# Side-chain replacements in a minibinder against an N-acetyltransferase domain-containing protein

The starting design was a 77-residue minibinder that rested helices 2 and 3 against its target, an N-acetyltransferase domain-containing protein.

Target sequence: MHWLCKGFDELTTTELFTLMRARVDVFVVEQNCPYPELDDGDIDANSKHILGYQNNQLCAYARCIDKSESVAIGRVLVLPHARGQGVAQRLMQHALGVCEQFFSERPVMLSAQTYLLGFYQQLGFVTRGSPYLEDGIEHQDMYLYKR

Starting design: SSKTPAEQVAELIAEVERKKEEALRIAEESKDPYERKVKMAAYINFKPVLNILKEVGNKNLEAIILILRLFLKVFGN

Here is the predicted structure of the unmutated complex.
């Protein structure tokens, strides 16, 4: 796999289109979620956009958002053609490396759909706080503290 | 085609602005909770795409056209 890690100002317009299409196709079209997909975290100067390519085709994406006391990994996706190949684990390993490189000494956080708790727990994340509903889907905040 | 990329961008921006305002009107007036949600989501997504394109500038008009068409396809109904 080939990985790109870029701030907003470093993205080409083509790379921006590619990541936006992937997020819209997965979260809005596939998941039928009519909620705001884009937010100010996408254009924040400290944000990192992570694009994973396999055979010159985008297969994975995530973003890292500066939250001052933590760094948030979000918009985690694997495109349908790359699913079932361990790409989600590789994406998260790469994203955690980006967090260590650019946001060192901060805990890493994410908001997980609860059916994915086991996946994130195997990466060392622990739950924090109570579950909550986001658009009718149960979520749980999770943190990875530097060991 | 007779239209330049710059003319296409201008037309697409105008269409996004129209769809944005229409979506807000429907979201405020509809009595169907699902339609209100869908149209508010369209409005909320049309606004930041225009802001993001402002930050990109005119560096690649063909890619800007693709981005605008993507958002109109997904949110413009």

Binder helix 2 ran along the target loop from Pro34 to Leu38 and continued toward target Ile43 and Phe8. Helix 3 covered a helical target surface that included Thr13, Phe17, Met20, Val24 and Val28. All structures and outcomes here were computed predictions, not measurements. Each round made one replacement in the reference, the best design up to that point.

1. E55K reversed the charge of binder Glu55, which lay against target Phe8. Predicted affinity was essentially unchanged, and the starting design remained the reference. Lys55 formed a salt bridge with target Asp40 and touched Ile43. Losses elsewhere, including the hydrogen bond from binder Asn45 to target Tyr35, may have offset these gains.

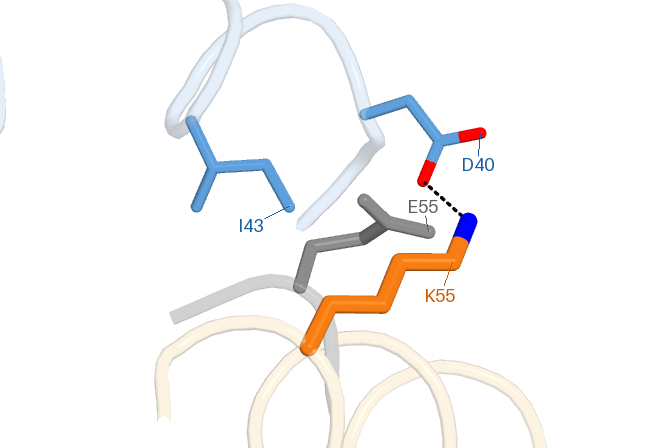
E55K with the old binder laid onto the new pose, showing the old side chain in gray, the new in orange, and target Asp40 and Ile43 in blue. Dashes in these pictures mark polar contacts in a single prediction; the text counts only contacts that most of the models share.

2. L66I altered binder Leu66, a helix 3 residue in contact with target Phe17. The variant was a poorer predicted binder and was set aside. It could not be placed reliably on the target. Isoleucine branches closer to the backbone, which may have suited both the helix and the aromatic contact less well.

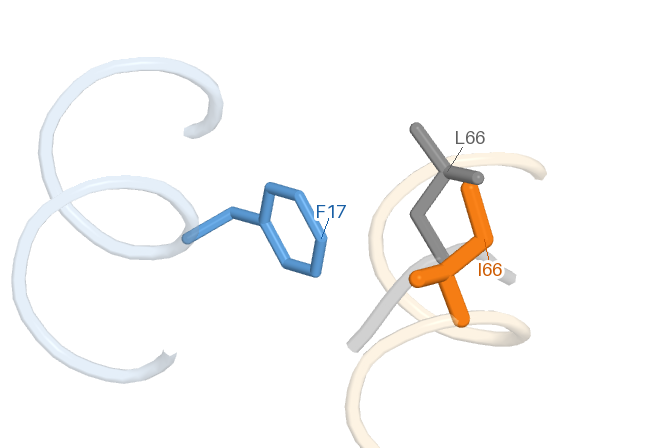
L66I beside target Phe17.

3. I44K put lysine in place of binder Ile44, which rested on target Pro36. Predicted affinity was much higher, and the variant became the reference. Lys44 touched the same proline, so the contacts did not explain the gain. A positive charge may have suited a target loop bearing Glu37 and Asp39.

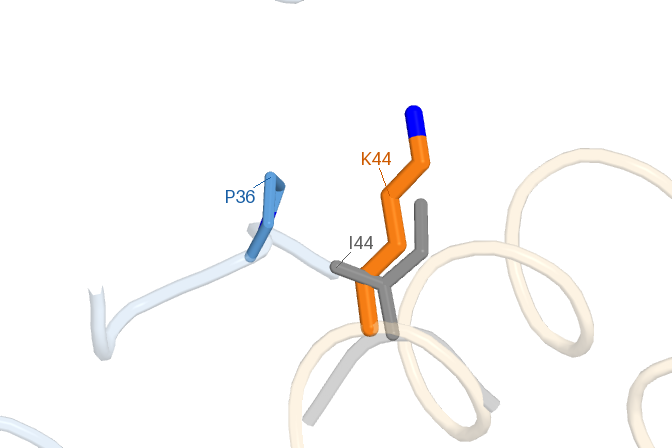
I44K beside target Pro36.

4. V56I enlarged binder Val56, which met target Thr13. Predicted binding was far weaker, and valine was retained. Ile56 touched target Phe8 and Leu16 instead, while binder Val38 lost target Pro34, suggesting that the added bulk shifted helix 2.

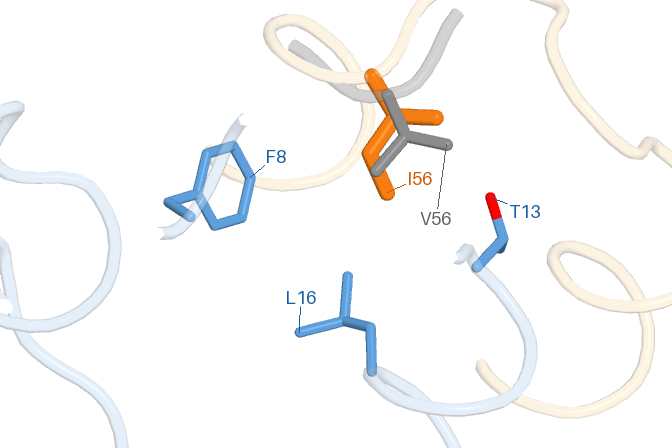
V56I with target Phe8, Thr13 and Leu16.

5. I52R replaced binder Ile52, which sat among target Phe8, Met20, Leu38 and Ile43. The variant was far inferior by the score and was dropped. No dependable binding geometry emerged, probably because a charged group is costly to bury among nonpolar side chains.

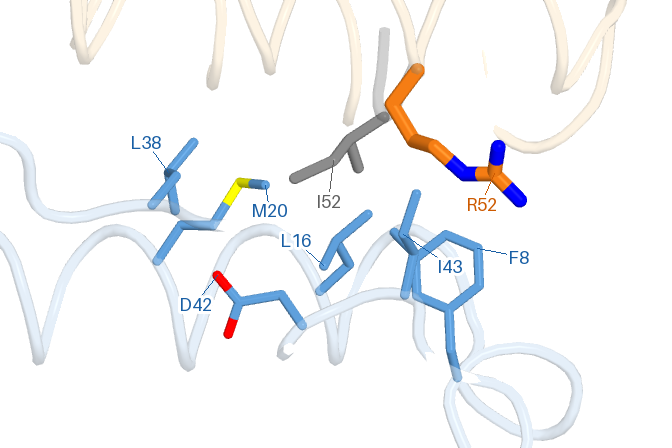
I52R laid onto the earlier design's pose, with target residues including Phe8, Met20, Leu38 and Ile43.

6. K37N shortened binder Lys37, which reached target Pro34 from helix 2. Predicted affinity was lower, so lysine stayed. Asn37 made no consistent target contact, and neighboring binder Val38 also lost Pro34. Lysine's length may have helped seat this edge of the interface.

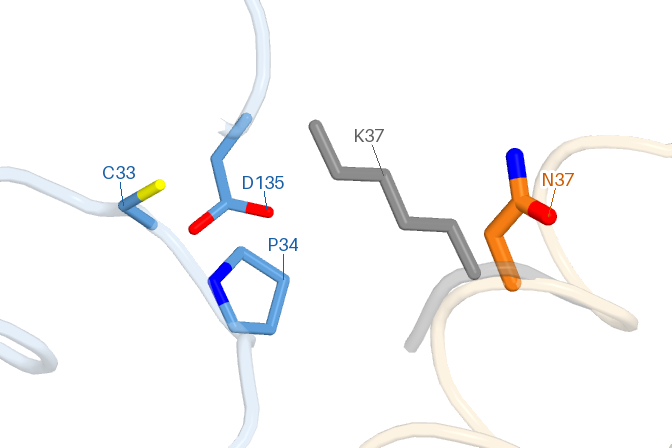
K37N with target Cys33, Pro34 and Asp135.

7. N51K changed binder Asn51, a helix 2 residue with no persistent partner on the target. The replacement was expected to enhance affinity and joined I44K in the reference. Lys51 formed a salt bridge with target Asp40 and lay against Ile43. Its charged tip and hydrocarbon stem probably suited these adjacent acidic and nonpolar residues.

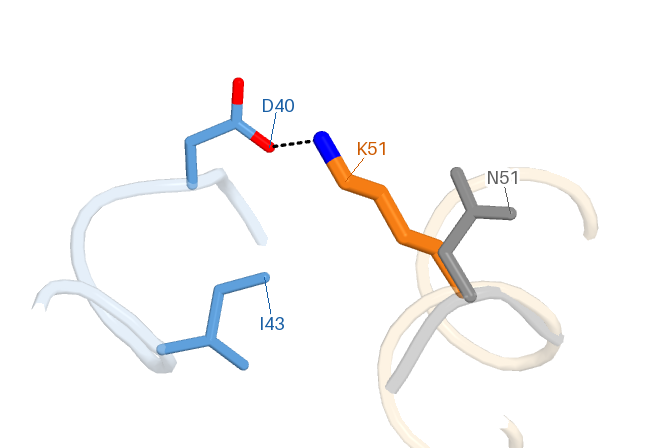
N51K with target Asp40 and Ile43.

8. F71W enlarged the ring of binder Phe71, which contacted target Met20, Val24 and Leu38. Predicted binding was weaker, and the reference stood. Trp71 kept those partners, and binder Leu70 and Phe75 gained target Val24. However, binder Lys37 lost target Pro34 and binder Ile52 lost target Met20, suggesting that the larger ring was accommodated at the expense of helix 2.

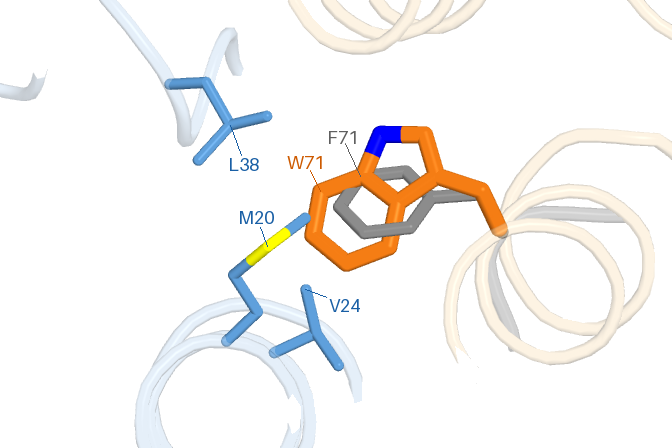
F71W with target Met20, Val24 and Leu38.

9. N45D replaced binder Asn45, which hydrogen-bonded to the backbone of target Tyr35 and Glu37. This variant was a much poorer predicted binder and was not kept. Its position on the target was uncertain. Aspartate resembles asparagine in shape, but its side chain lacks the hydrogen-bond donor that the loop's backbone probably required.

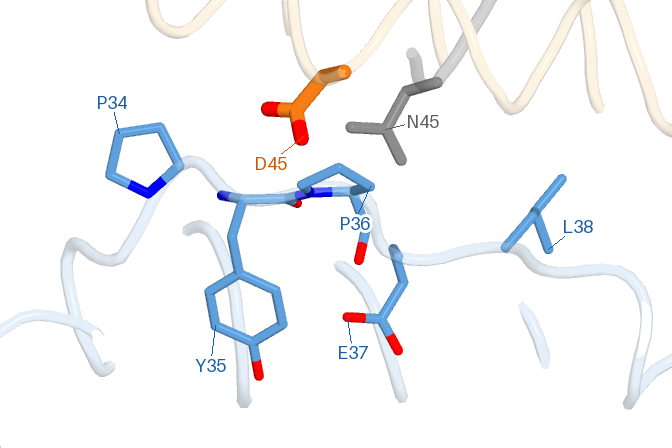
N45D with the target loop from Pro34 to Leu38.

10. L70D introduced a carboxylate at binder Leu70, which lay against target Phe17 and Arg21. Predicted affinity was much lower, and leucine was kept. The complex was too poorly defined to assign contacts. Losing nonpolar contact and partly burying a charge probably outweighed any attraction to Arg21.

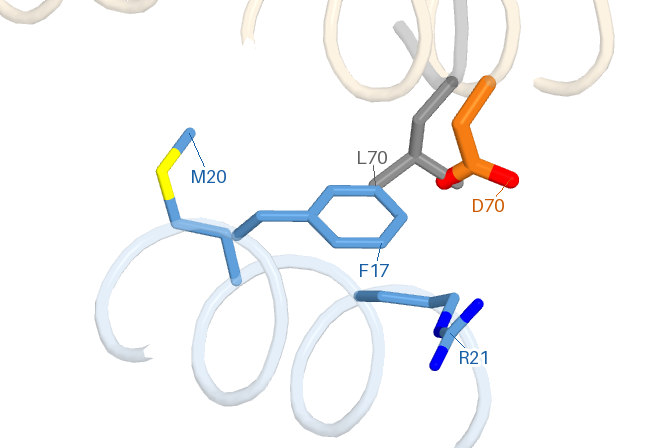
L70D with target Phe17, Met20 and Arg21.

11. L70A trimmed the same binder leucine, the partner of target Phe17 and Arg21, to a methyl group. The replacement was expected to reduce affinity sharply and was discarded. Again, no reliable placement was found. Because alanine is uncharged and favors helices, the result pointed to leucine's nonpolar bulk as the important feature.

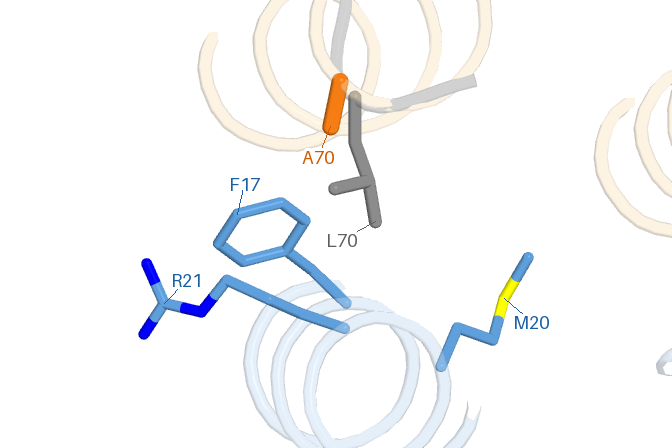
L70A with target Phe17, Met20 and Arg21.

12. A63T placed a branched side chain at binder Ala63, which faced target Thr13. Predicted binding was much weaker, so alanine remained. Thr63 touched target Thr13 and Phe17, and binder Ile52 gained target Leu16. However, binder Asn60 lost its hydrogen bond to target Thr14, and binder Val56 and Lys37 lost target Thr13 and Pro34, respectively. Threonine may have wedged apart a closely fitting region.

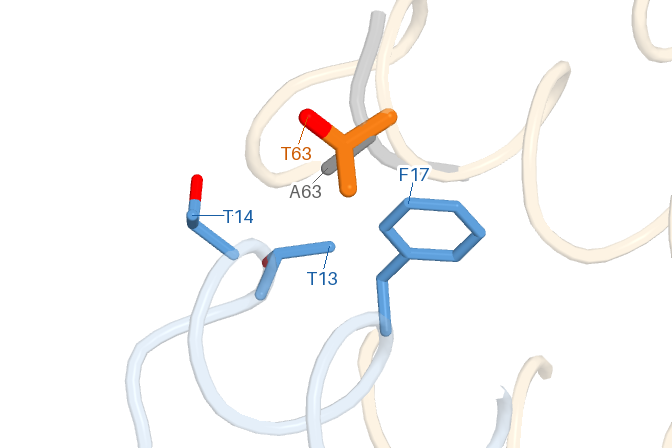
A63T with target Thr13, Thr14 and Phe17.

13. L70Q put glutamine where binder Leu70 met target Phe17 and Arg21. By the score it was far inferior, leaving the reference unchanged. Its binding arrangement was unresolved. Glutamine is close to leucine in size but polar, so all three variants at this position were consistent with a need for a sizable hydrophobic group.

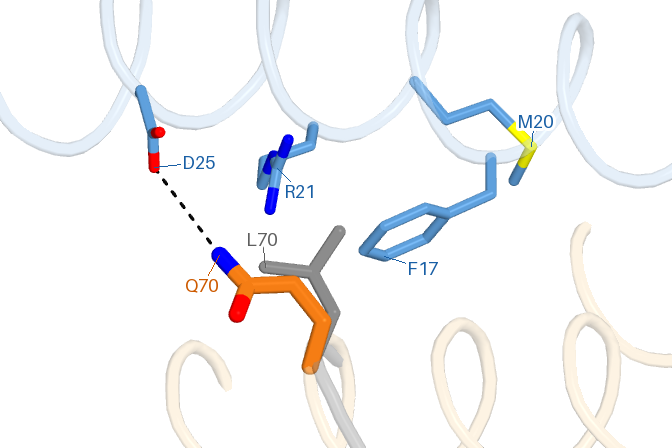
L70Q with target Phe17, Met20, Arg21 and Asp25.

14. I52W introduced an indole ring where binder Ile52 contacted target Phe8, Met20, Leu38 and Ile43. Predicted affinity was far lower, and isoleucine stayed. The variant had no well-defined seat on the target. Tryptophan and arginine are both much larger than isoleucine, suggesting that space at this site was limited regardless of charge.

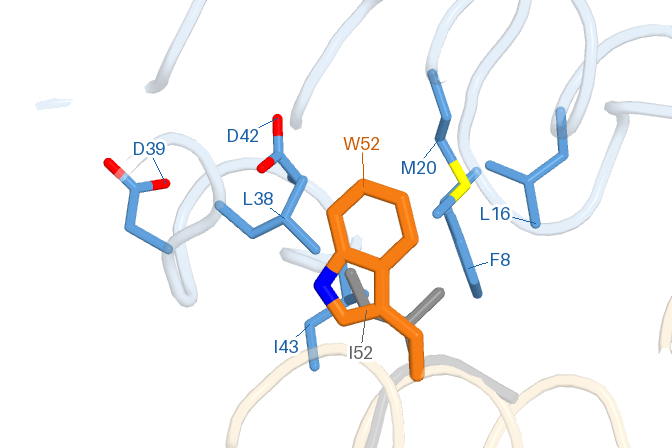
I52W with target residues including Phe8, Met20, Leu38 and Ile43.

15. N45H substituted histidine for binder Asn45, the hydrogen-bond partner of the target backbone at Tyr35 and Glu37. The result was a far poorer predicted binder, and asparagine was retained. No trustworthy complex was obtained. Histidine can donate a hydrogen bond, but its ring probably could not reproduce the geometry of the compact amide.

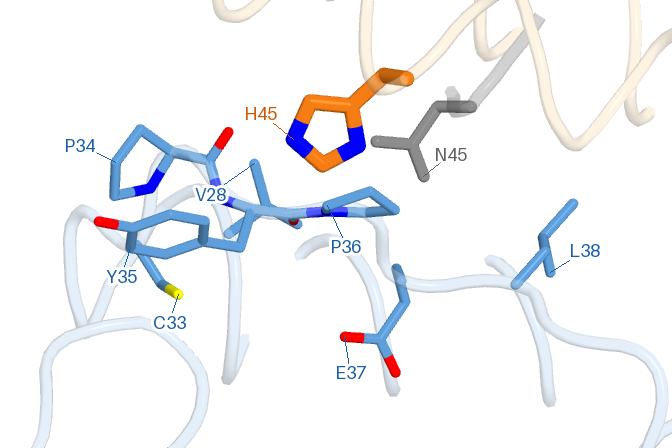
N45H with target Val28 and the stretch from Cys33 to Leu38.

16. P48M replaced binder Pro48, which touched target Leu38 from within helix 2. Predicted binding was much stronger, and the variant became the reference. Met48 reached target Leu38, Asp39, Asp40 and Ile43. Binder Tyr34 gained target Pro34, binder Lys37 moved from Pro34 to target Asp135, and binder Asn60 lost target Thr13. The flexible side chain probably filled unused space, and removing proline may also have steadied the helix.

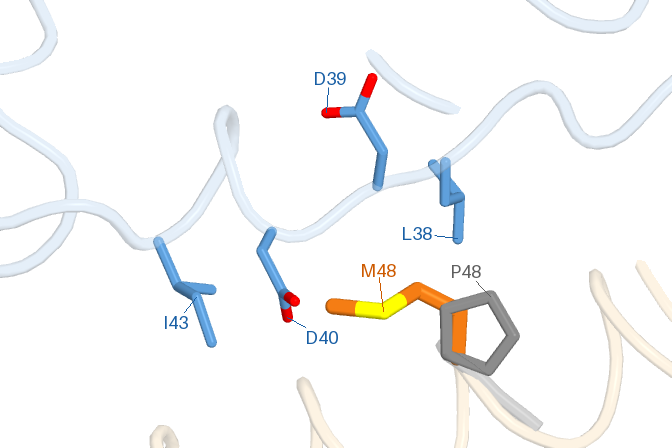
P48M with target Leu38, Asp39, Asp40 and Ile43.

The best design overall was I44K+N51K+P48M. Its predicted affinity was much higher than that of the starting design, and its interface was modelled with confidence.

Final design: SSKTPAEQVAELIAEVERKKEEALRIAEESKDPYERKVKMAAYKNFKMVLKILKEVGNKNLEAIILILRLFLKVFGN

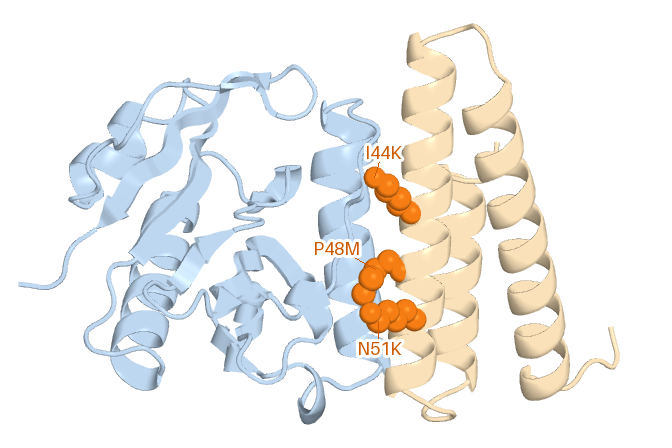
The final complex, with the target in pale blue, the binder in pale orange and the I44K+N51K+P48M side chains as orange spheres.

Against this target, the predictions favored a closely fitted hydrophobic center. Binder Ile52 sat among target Phe8, Met20, Leu38 and Ile43, binder Leu66 and Leu70 covered target Phe17, and binder Phe71 met target Met20, Val24 and Leu38. Along the target loop, they favored an asparagine at binder position 45 to hydrogen-bond with the backbone, and methionine over proline at 48. At the acidic rim, they favored lysines at binder positions 37, 44 and 51, with Lys37 and Lys51 pairing with target Asp135 and Asp40, although lysine at 55 brought no net gain. They disfavored extra bulk at binder positions 52, 56, 63 and 71, branching near the backbone at 66, small or polar side chains at 70, and aspartate or histidine in place of the amide at 45.